Designing a helical minibinder for a Haliscomenobacter helix-turn-helix domain protein

A long helix that mixes leucines with charged residues poses a chemical problem. A partner must cover the oily side chains while leaving the neighboring charges access to water or to an opposite charge. Such a helix forms much of the site on this target, a helix-turn-helix domain protein from Haliscomenobacter.

Target sequence: MVDKNKAQDKYARAKAVLKSLNVDQYALADKLGIKQGPVSLALNGKNEKTFLRIVALLEKEYGIIPTDIFDDPQTVSQGLQEQLAEIKADLRKVLEELEALRKEVRG

The starting binder has 89 residues: SRAEIERDLREIRRLEFDQLILAMEVMGAGEEVIDRIRSMPDAAAAIEAARRIVLSAASTRRARRYARRIVRLRRRERRLRRRLRRLLQ

Folding the sequences together gives this model.
């Protein structure tokens, strides 16, 4: 019943985030003040209310951007590539400013 | 694509190294210190060592402004690398 598109859905992305943070479902349940069962159901698409609470906790406790879970991977990838370009531009600007200052000192 | 992202990350590291070398020169670091940084075989370690030198030497208003800019850029880059690692796994 699980198809390949469902493996890339928001529930799969949430599980991938938890794995990268090394946070298990019992730890999540404890922080939420609920039992592990509802957490398991939420991560498998069977309890949306609890799923939203999980995403909110991931943002609050671990700094996870909710759109990294909710938006499709191509949209997220586009935004991250734009941020890479911004960092490169900022570094190039810093380099130019330092080169100009070096010329003034040695000039 | 994944290859493009990895290329951009390598370019960022190269730019970081170059700007830190220039910053050390502008701040008057000795040539022996700069040569030691240039000779380090691990680029990430070289960048961190250079960053520590620049941040510890930031004693003027201009140097402190530059140091704050370095700290902000490093935090942005670290956050971005974590998000990319999760996306590309």
């Amino acid at each position: 019943m699980v198809d390949k598109n469902k493996a890339q859905d928001k529930y799969a992305r949430a599980k991938a985030v938890l794995k990268s943070l090394n946070v298990d479902q019992y730890a999540l349940a404890d922080k939420l003040g609920i039992k592990q069962g509802p957490v398991s159901l939420a991560l498998n698409g069977k309890n949306e209310k609890t799923f939203l609470r999980i995403v909110a906790l991931l943002e609050k406790e671990y700094g996870i951007i909710p759109t990294d879970i909710f938006d499709d991977p191509q949209t997220v990838s586009q935004g991250l590539q734009e941020q890479l370009a911004e960092i490169k531009a900022d570094l190039r600007k810093v380099l130019e400013e330092l080169e100009a200052l070096r010329k003034e000192v040695r000039g | 694509s994944r290859a493009e992202i990895e290329r951009d990350l390598r370019e960022i590291r190269r730019l970081e190294f170059d700007q830190l070398i220039l910053a050390m020169e502008v701040m008057g670091a000795g040539e022996e210190v700069i040569d030691r940084i240039r000779s380090m075989p691990d680029a990430a370690a070289a960048i961190e060592a250079a960053r520590r030198i620049v941040l510890s030497a930031a004693s003027t208003r201009r140097a402190r402004r530059y140091a704050r800019r370095i700290v902000r850029l490093r935090r942005r880059e670290r956050r971005l690398r974590r998000r990319l690692r999760r996306l590309l796994q």

All structures and binding outcomes here are computed predictions, not measurements. A script chooses the swaps, and each candidate is built from and compared with the incumbent, the best design so far. The binder meets the target mainly through its first and fourth helices.

1. Binding with E11Q, E16V and R83N is predicted to worsen greatly. In the starting design, binder Glu11 forms a salt bridge with target Arg92, binder Arg83 forms one with target Asp68, and binder Glu16 rests against target Leu91. The candidate has no reliable modelled placement. Removing complementary charges is a plausible cause, but the three effects cannot be separated.

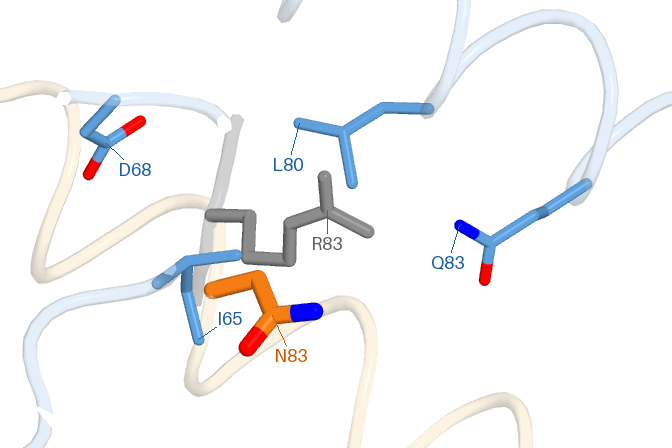
R83N is shown with target Ile65, Asp68, Leu80 and Gln83, with the old side chain gray, the new one orange and target residues blue. Each close-up shows one of several predicted models, with close polar atoms joined by dashes; a bond that most other predictions lack is treated as absent in the text.

2. Together, E25N, L80W and R86K make the binder far less sticky in the prediction, leaving its position uncertain. Binder Leu80 normally fits against target Leu80, Gln83 and Leu84, where tryptophan may be too bulky. Neutral asparagine also cannot reproduce the salt bridge from binder Glu25 to target Arg102.

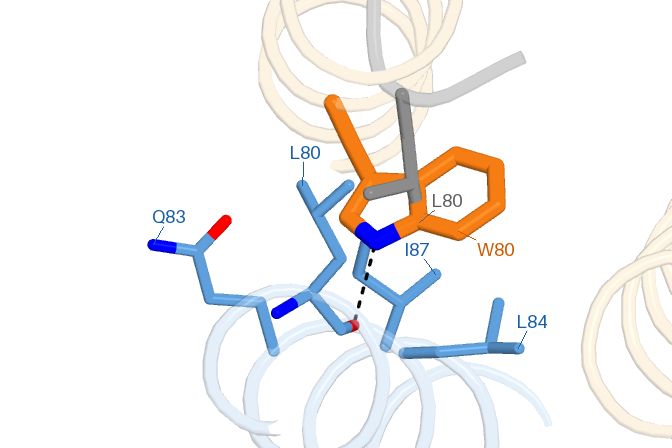
L80W is shown with target Leu80, Gln83, Leu84 and Ile87.

3. The candidate with D8L, L15Y, E16Y and D35Y is predicted to be affinity-lowering. Binder Leu8 gives up the aspartate's salt bridge to target Lys88. Binder Tyr15 keeps target Lys88 and Leu91 but loses Arg92, while binder Tyr16 only grazes target Leu91 and position 35 stays outside the interface. The added hydrophobic surface appears not to repay the lost pairing.

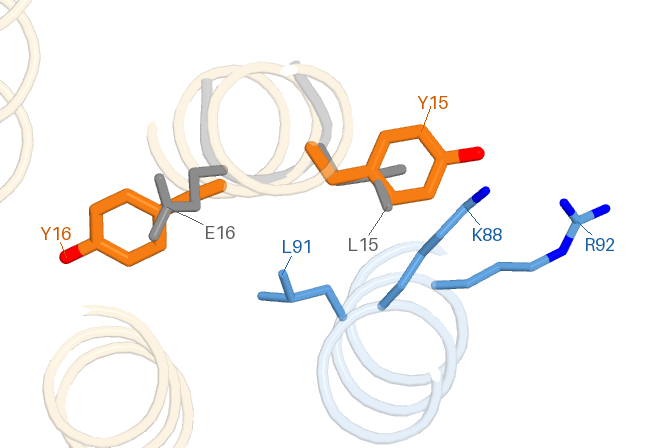
L15Y and E16Y are shown with target Lys88, Leu91 and Arg92.

4. Predicted binding with L15M, R62L, L73K and R86Q falls sharply, and no dependable complex emerges. In the incumbent, binder Leu15 lies across target Lys88, Leu91 and Arg92, and binder Arg62, Leu73 and Arg86 meet target Leu101, Asp90 and Val17, respectively. These old contacts do not identify a culprit.

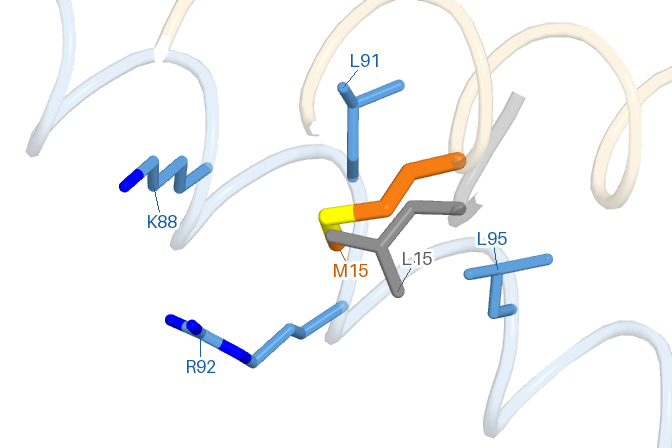
L15M is shown with target Lys88, Leu91, Arg92 and Leu95.

5. Swaps V26L, R76M and Q89F leave the binder about as sticky as before in the model. Binder Leu26 additionally reaches target Leu98, and binder Phe89 settles against target Ala16 and Ser20. Binder Met76 retains target Ile87 but forfeits the arginine's salt bridges to target Glu86 and Asp90. Gains and losses may cancel, and the incumbent stays.

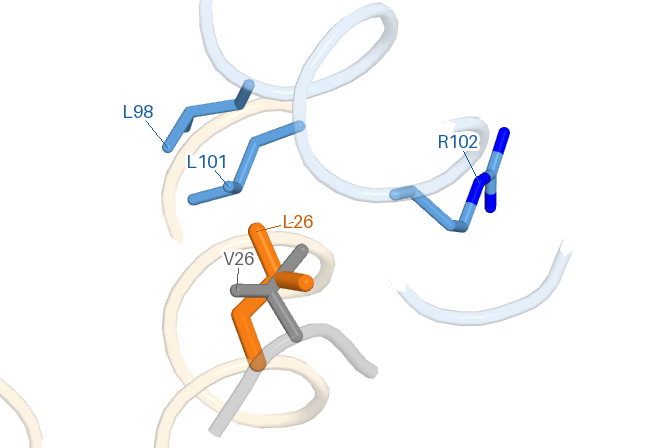
V26L is shown with target Leu98, Leu101 and Arg102.

6. The combination I12T, Y66F and L84E is computed to lower affinity severely, with no trustworthy arrangement of the chains. Binder Ile12 normally covers target Ile87, Lys88 and Leu91, and binder Leu84 covers target Leu80 and Leu84. Polar replacements probably suit these oily patches poorly. Y66F also removes a hydroxyl from the ring beside target Val94 and Leu98.

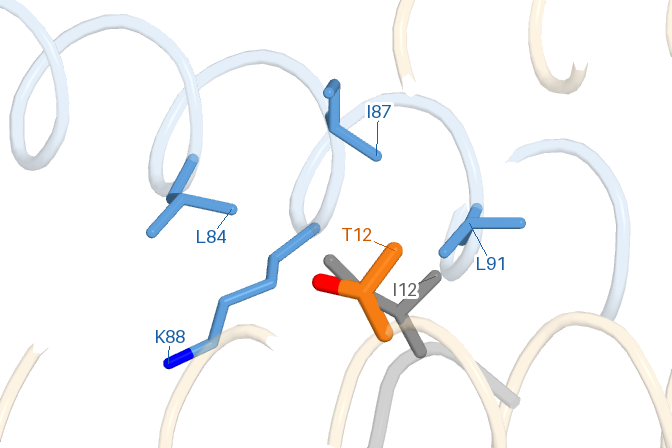
I12T is shown with target Leu84, Ile87, Lys88 and Leu91.

7. Binding with S1N, L9W and R62I is expected to worsen. Binder Trp9 contacts target Leu84 just as leucine does, finding no new partner for its larger ring. Binder Ile62 scarcely reaches target Leu101, perhaps because it is shorter than arginine. Position 1 remains marginal.

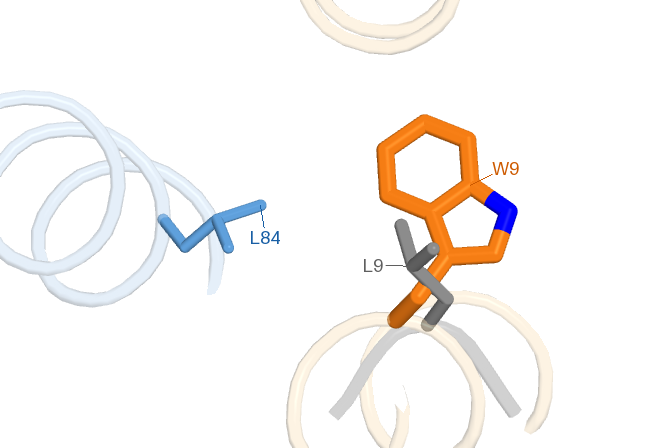
L9W is shown with target Leu84.

8. With Q19M, S56G, R76H and R86I, the modelled binder becomes stickier. Binder Met19 keeps the glutamine's neighbors, target Leu91, Val94 and Leu95, but offers them a nonpolar side chain. Binder Ile86 keeps target Val17 and trades Ser20 for Leu21 and Ile64. Better hydrophobic matching plausibly outweighs the salt bridges lost at binder position 76, while Gly56 lies outside the interface. All four swaps pass into the new incumbent.

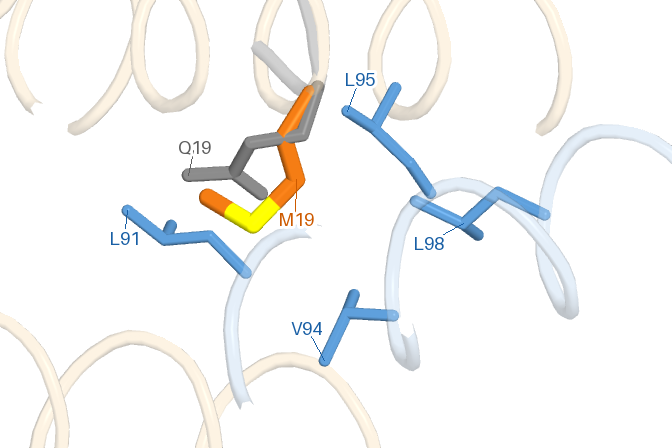
Q19M is shown with target Leu91, Val94, Leu95 and Leu98.

9. The set L15S, R69N, I86F and L87V is predicted to be strongly affinity-lowering. Binder Ser15 holds only target Leu91, and nearby binder Glu11 loses its salt bridges to target Lys88 and Arg92. Binder Asn69 replaces a salt bridge to target Glu97 with a hydrogen bond. Binder Phe86 and Val87 both gain neighbors, so the damage more likely lies along the first helix.

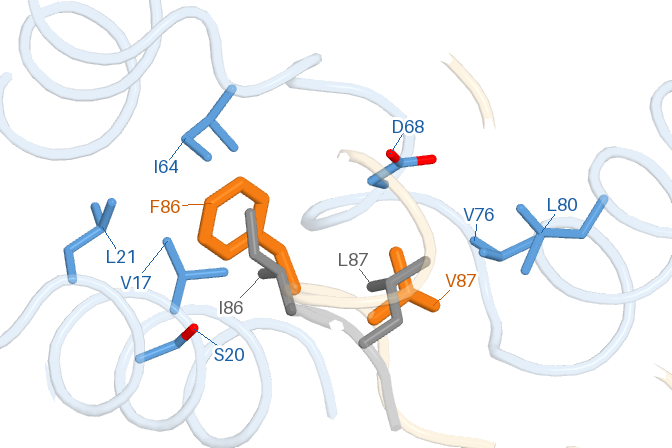
I86F and L87V are shown with target Val17, Ser20, Leu21, Ile64, Asp68, Val76 and Leu80.

10. Computed binding with E6L, L15I and M19A weakens. Binder position 6 makes no lasting contact either way, and binder Ile15 preserves the leucine's partners. Binder Ala19, however, loses target Leu91 and merely brushes Val94, Leu95 and Leu98. Leaving that patch underfilled is the likeliest explanation.

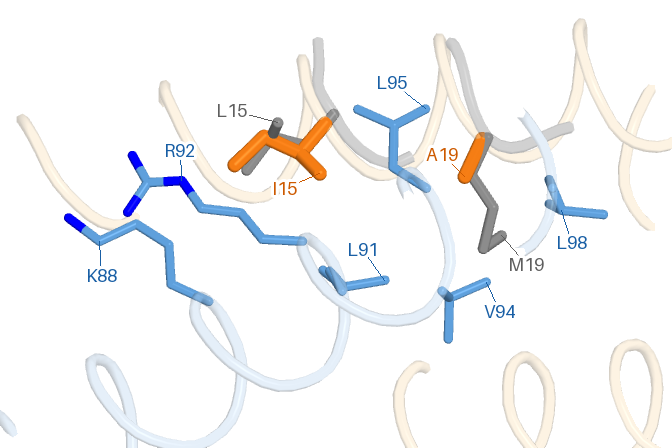
L15I and M19A are shown with target Lys88, Leu91, Arg92, Val94, Leu95 and Leu98.

11. Swaps L22Y, E25Q, E77R and R82G render the binder much less sticky by prediction, with no secure placement. Binder Leu22 normally sits against target Leu98, Glu99 and Arg102, where tyrosine might crowd. E25Q removes the charge paired with target Arg102, and R82G may loosen the fourth helix, since glycine favors flexibility.

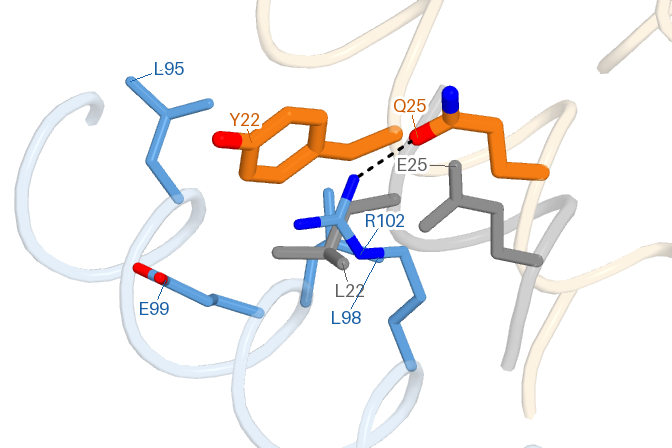
L22Y and E25Q are shown with target Leu95, Leu98, Glu99 and Arg102.

12. The candidate carrying E11A, L22W and Y66K has far lower predicted affinity and no credible docked structure. Alanine cannot bridge to target Lys88 and Arg92 as binder Glu11 does. Lysine removes the ring of binder Tyr66, which covers target Val94 and Leu98 and hydrogen-bonds to Glu97. Bulk at binder position 22 may add to the trouble.

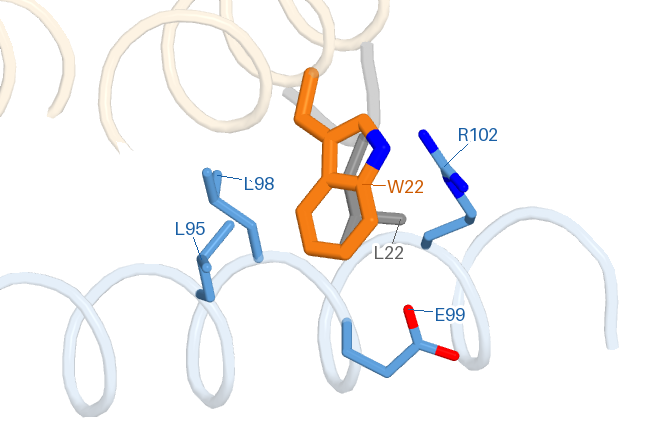
L22W is shown with target Leu95, Leu98, Glu99 and Arg102.

13. Binding with D8Y, E11I, E16D and R85Y is predicted to deteriorate greatly, and the complex is poorly defined. Binder Asp8 and Glu11 normally pair with target Lys88, with the glutamate also engaging target Arg92. Losing both acids probably leaves these positive charges uncompensated, although the other swaps may contribute.

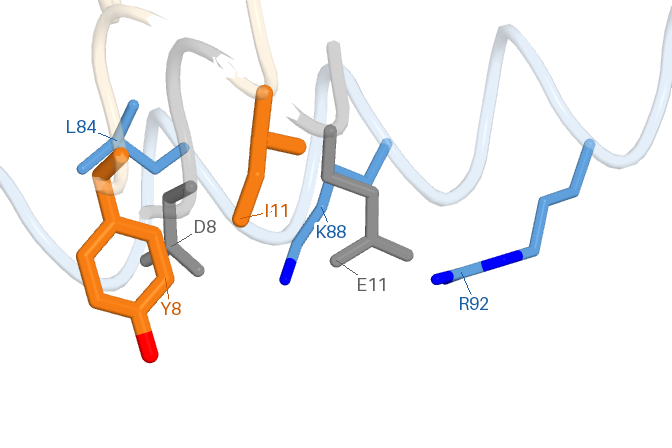
D8Y and E11I, laid onto the earlier design's pose, are shown with target Leu84, Lys88 and Arg92.

14. In the model, I12P, E16A and R82Q make the binder far less sticky. None of the new residues keeps a persistent target contact, and binder Ile5, Asp8 and Leu9 all leave target Leu84. Proline lacks the backbone hydrogen that a helix needs for bonding, so it probably distorts the first helix as well as vacating the site beside target Ile87 and Leu91.

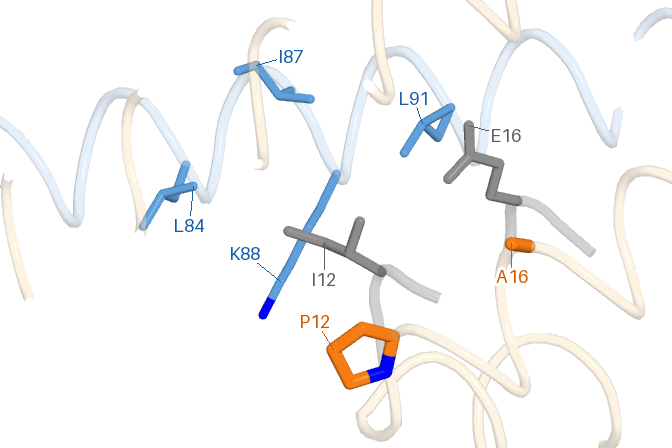
I12P and E16A are shown with target Leu84, Ile87, Lys88 and Leu91.

15. The trio L84D, I86T and L87E is expected to cut affinity drastically, and its placement is unresolved. In the incumbent, binder Leu84 and Leu87 cover target Leu80, while binder Ile86 meets target Val17, Leu21 and Ile64. All three become polar, and binder Glu87 could also repel target Asp68.

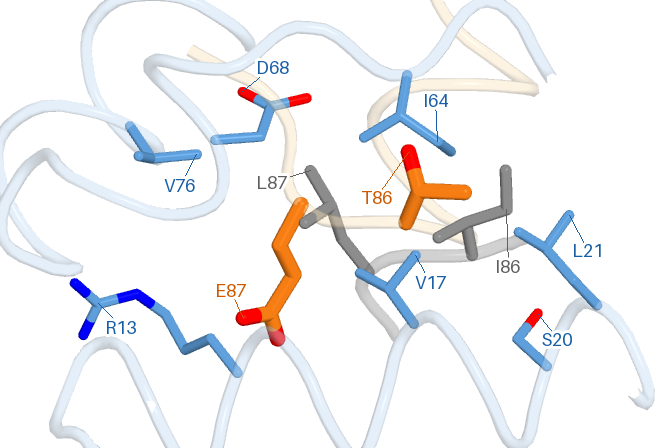
I86T and L87E, laid onto the earlier design's pose, are shown with target Arg13, Val17, Ser20, Leu21, Ile64, Asp68 and Val76.

16. Predicted binding with E11D, Y66Q, L84K and L87F worsens. The shorter binder Asp11 still pairs with target Lys88 but misses Arg92. Binder Gln66 loses target Val94 and the hydrogen bond to Glu97. Binder Lys84 hardly meets target Leu80, which binder Phe87 leaves for target Arg13 and Val17. Several small losses seem to accumulate.

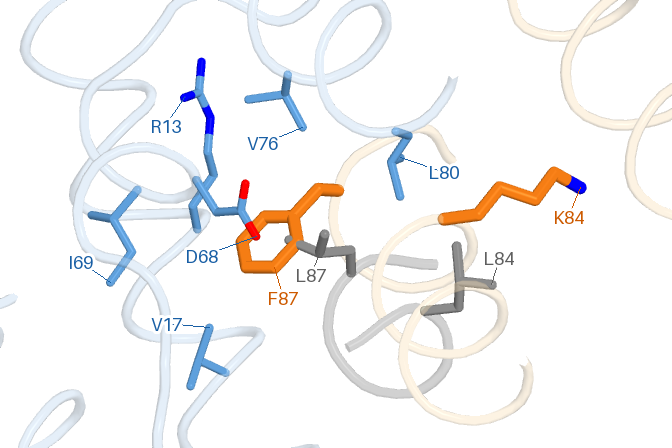
L87F and L84K are shown with target Arg13, Val17, Asp68, Ile69, Val76 and Leu80.

17. Swaps L15I, M19A, Y66W and H76R reduce the binder's computed stickiness. Binder Arg76 restores salt bridges to target Glu86 and Asp90, but binder Trp66 retains only target Leu98, and binder Ala19 again makes only glancing contact. The L15I and M19A pair recurs from candidate 10, strengthening suspicion of it without separating its members.

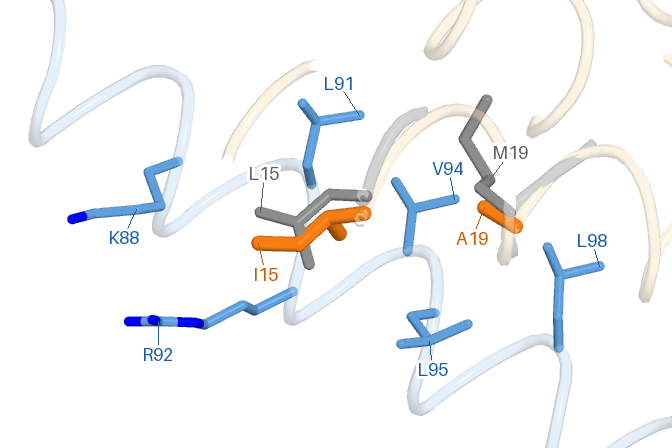
L15I and M19A are shown with target Lys88, Leu91, Arg92, Val94, Leu95 and Leu98.

18. The candidate with H76R, I86Y and Q89I is predicted to be affinity-enhancing. Binder Arg76 regains a salt bridge to target Asp90. Binder Tyr86 gives up target Leu21 but keeps Val17 and Ile64 and hydrogen-bonds to Asp68, suiting a patch that is both oily and acidic. Binder Ile89 moves from target Ser20 to Pro73 and Ser77. Any of these could help, and all three enter the new incumbent.

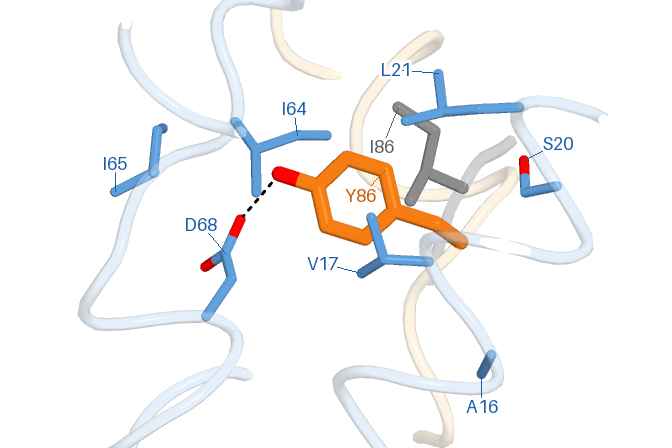
I86Y is shown with target Ala16, Val17, Ser20, Leu21, Ile64, Ile65 and Asp68.

19. Binding with L22A, R69N and L88Q is predicted to hold about level. Binder Ala22 largely withdraws from target Leu95, Leu98, Glu99 and Arg102, but binder Ala23 and Val26 take up contact with target Leu98. Binder Asn69 loses the salt bridge to target Glu97, which binder Arg65 now supplies. Binder Gln88 loosens the leucine's hold on target Arg13 and Ala16. Neighbors appear to compensate, and the incumbent stays.

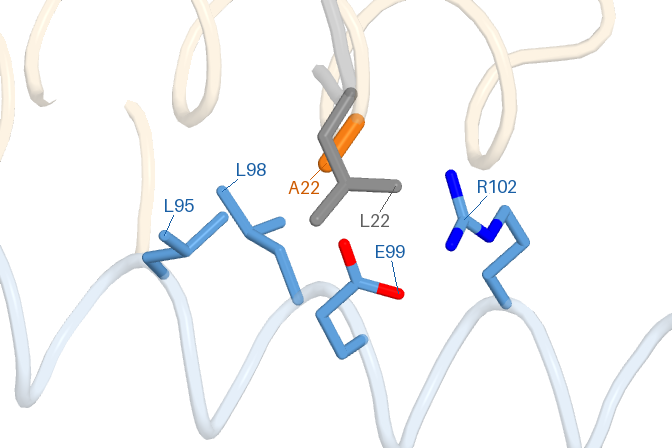
L22A is shown with target Leu95, Leu98, Glu99 and Arg102.

The best design overall is candidate 18: SRAEIERDLREIRRLEFDMLILAMEVMGAGEEVIDRIRSMPDAAAAIEAARRIVLGAASTRRARRYARRIVRLRRRERRLRRRLRYLLI

It differs from the start by Q19M, S56G, R86Y and Q89I, position 76 having returned to arginine. Its interface is modelled with confidence, and its predicted binding is far better than that of the starting design.

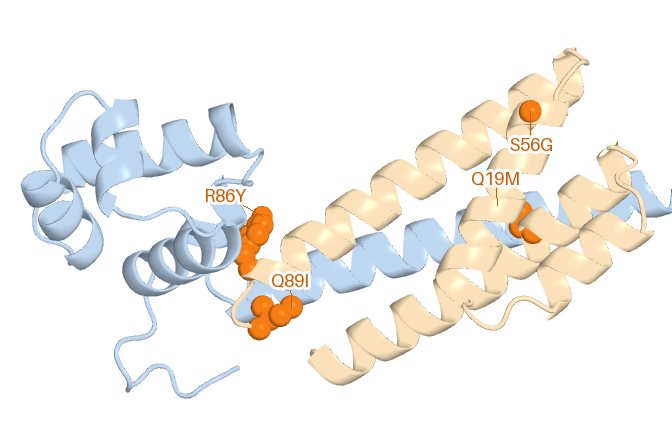
The whole final complex is shown with the target pale blue, the binder pale orange and the side chains that differ from the start as orange spheres.

Because the swaps always come in groups, the preferences of individual positions remain inferences. The predictions favor continuous nonpolar cover for target Leu80, Leu84, Ile87, Leu91, Val94, Leu95 and Leu98. Binder Ile5, Leu9, Ile12, Leu15 and Met19 provide it from the first helix, and Tyr66, Leu73 and Leu80 from the fourth. Near the binder's C terminus, the predictions favor hydrophobic residues at 84, 87 and 89, with a tyrosine at 86 that can both cover target Val17 and Ile64 and bond to Asp68.

Along the edges, the favored design matches charges. Binder Asp8 and Glu11 face target Lys88, Glu11 also reaches target Arg92, and binder Glu25 faces target Arg102. Binder Arg76 and Arg83 pair with target Asp90 and Asp68. Binder positions 22, 69 and 76 appear more forgiving, since each can surrender contacts without an overall predicted loss.

The predictions argue against proline in the first helix, polar residues at binder positions 12, 15 and 84, alanine at 19, large rings at 22 and 80, and removal of the acids at 8 and 11. They favor nonpolar side chains sized to the target's oily stripe, with complementary charges along its borders.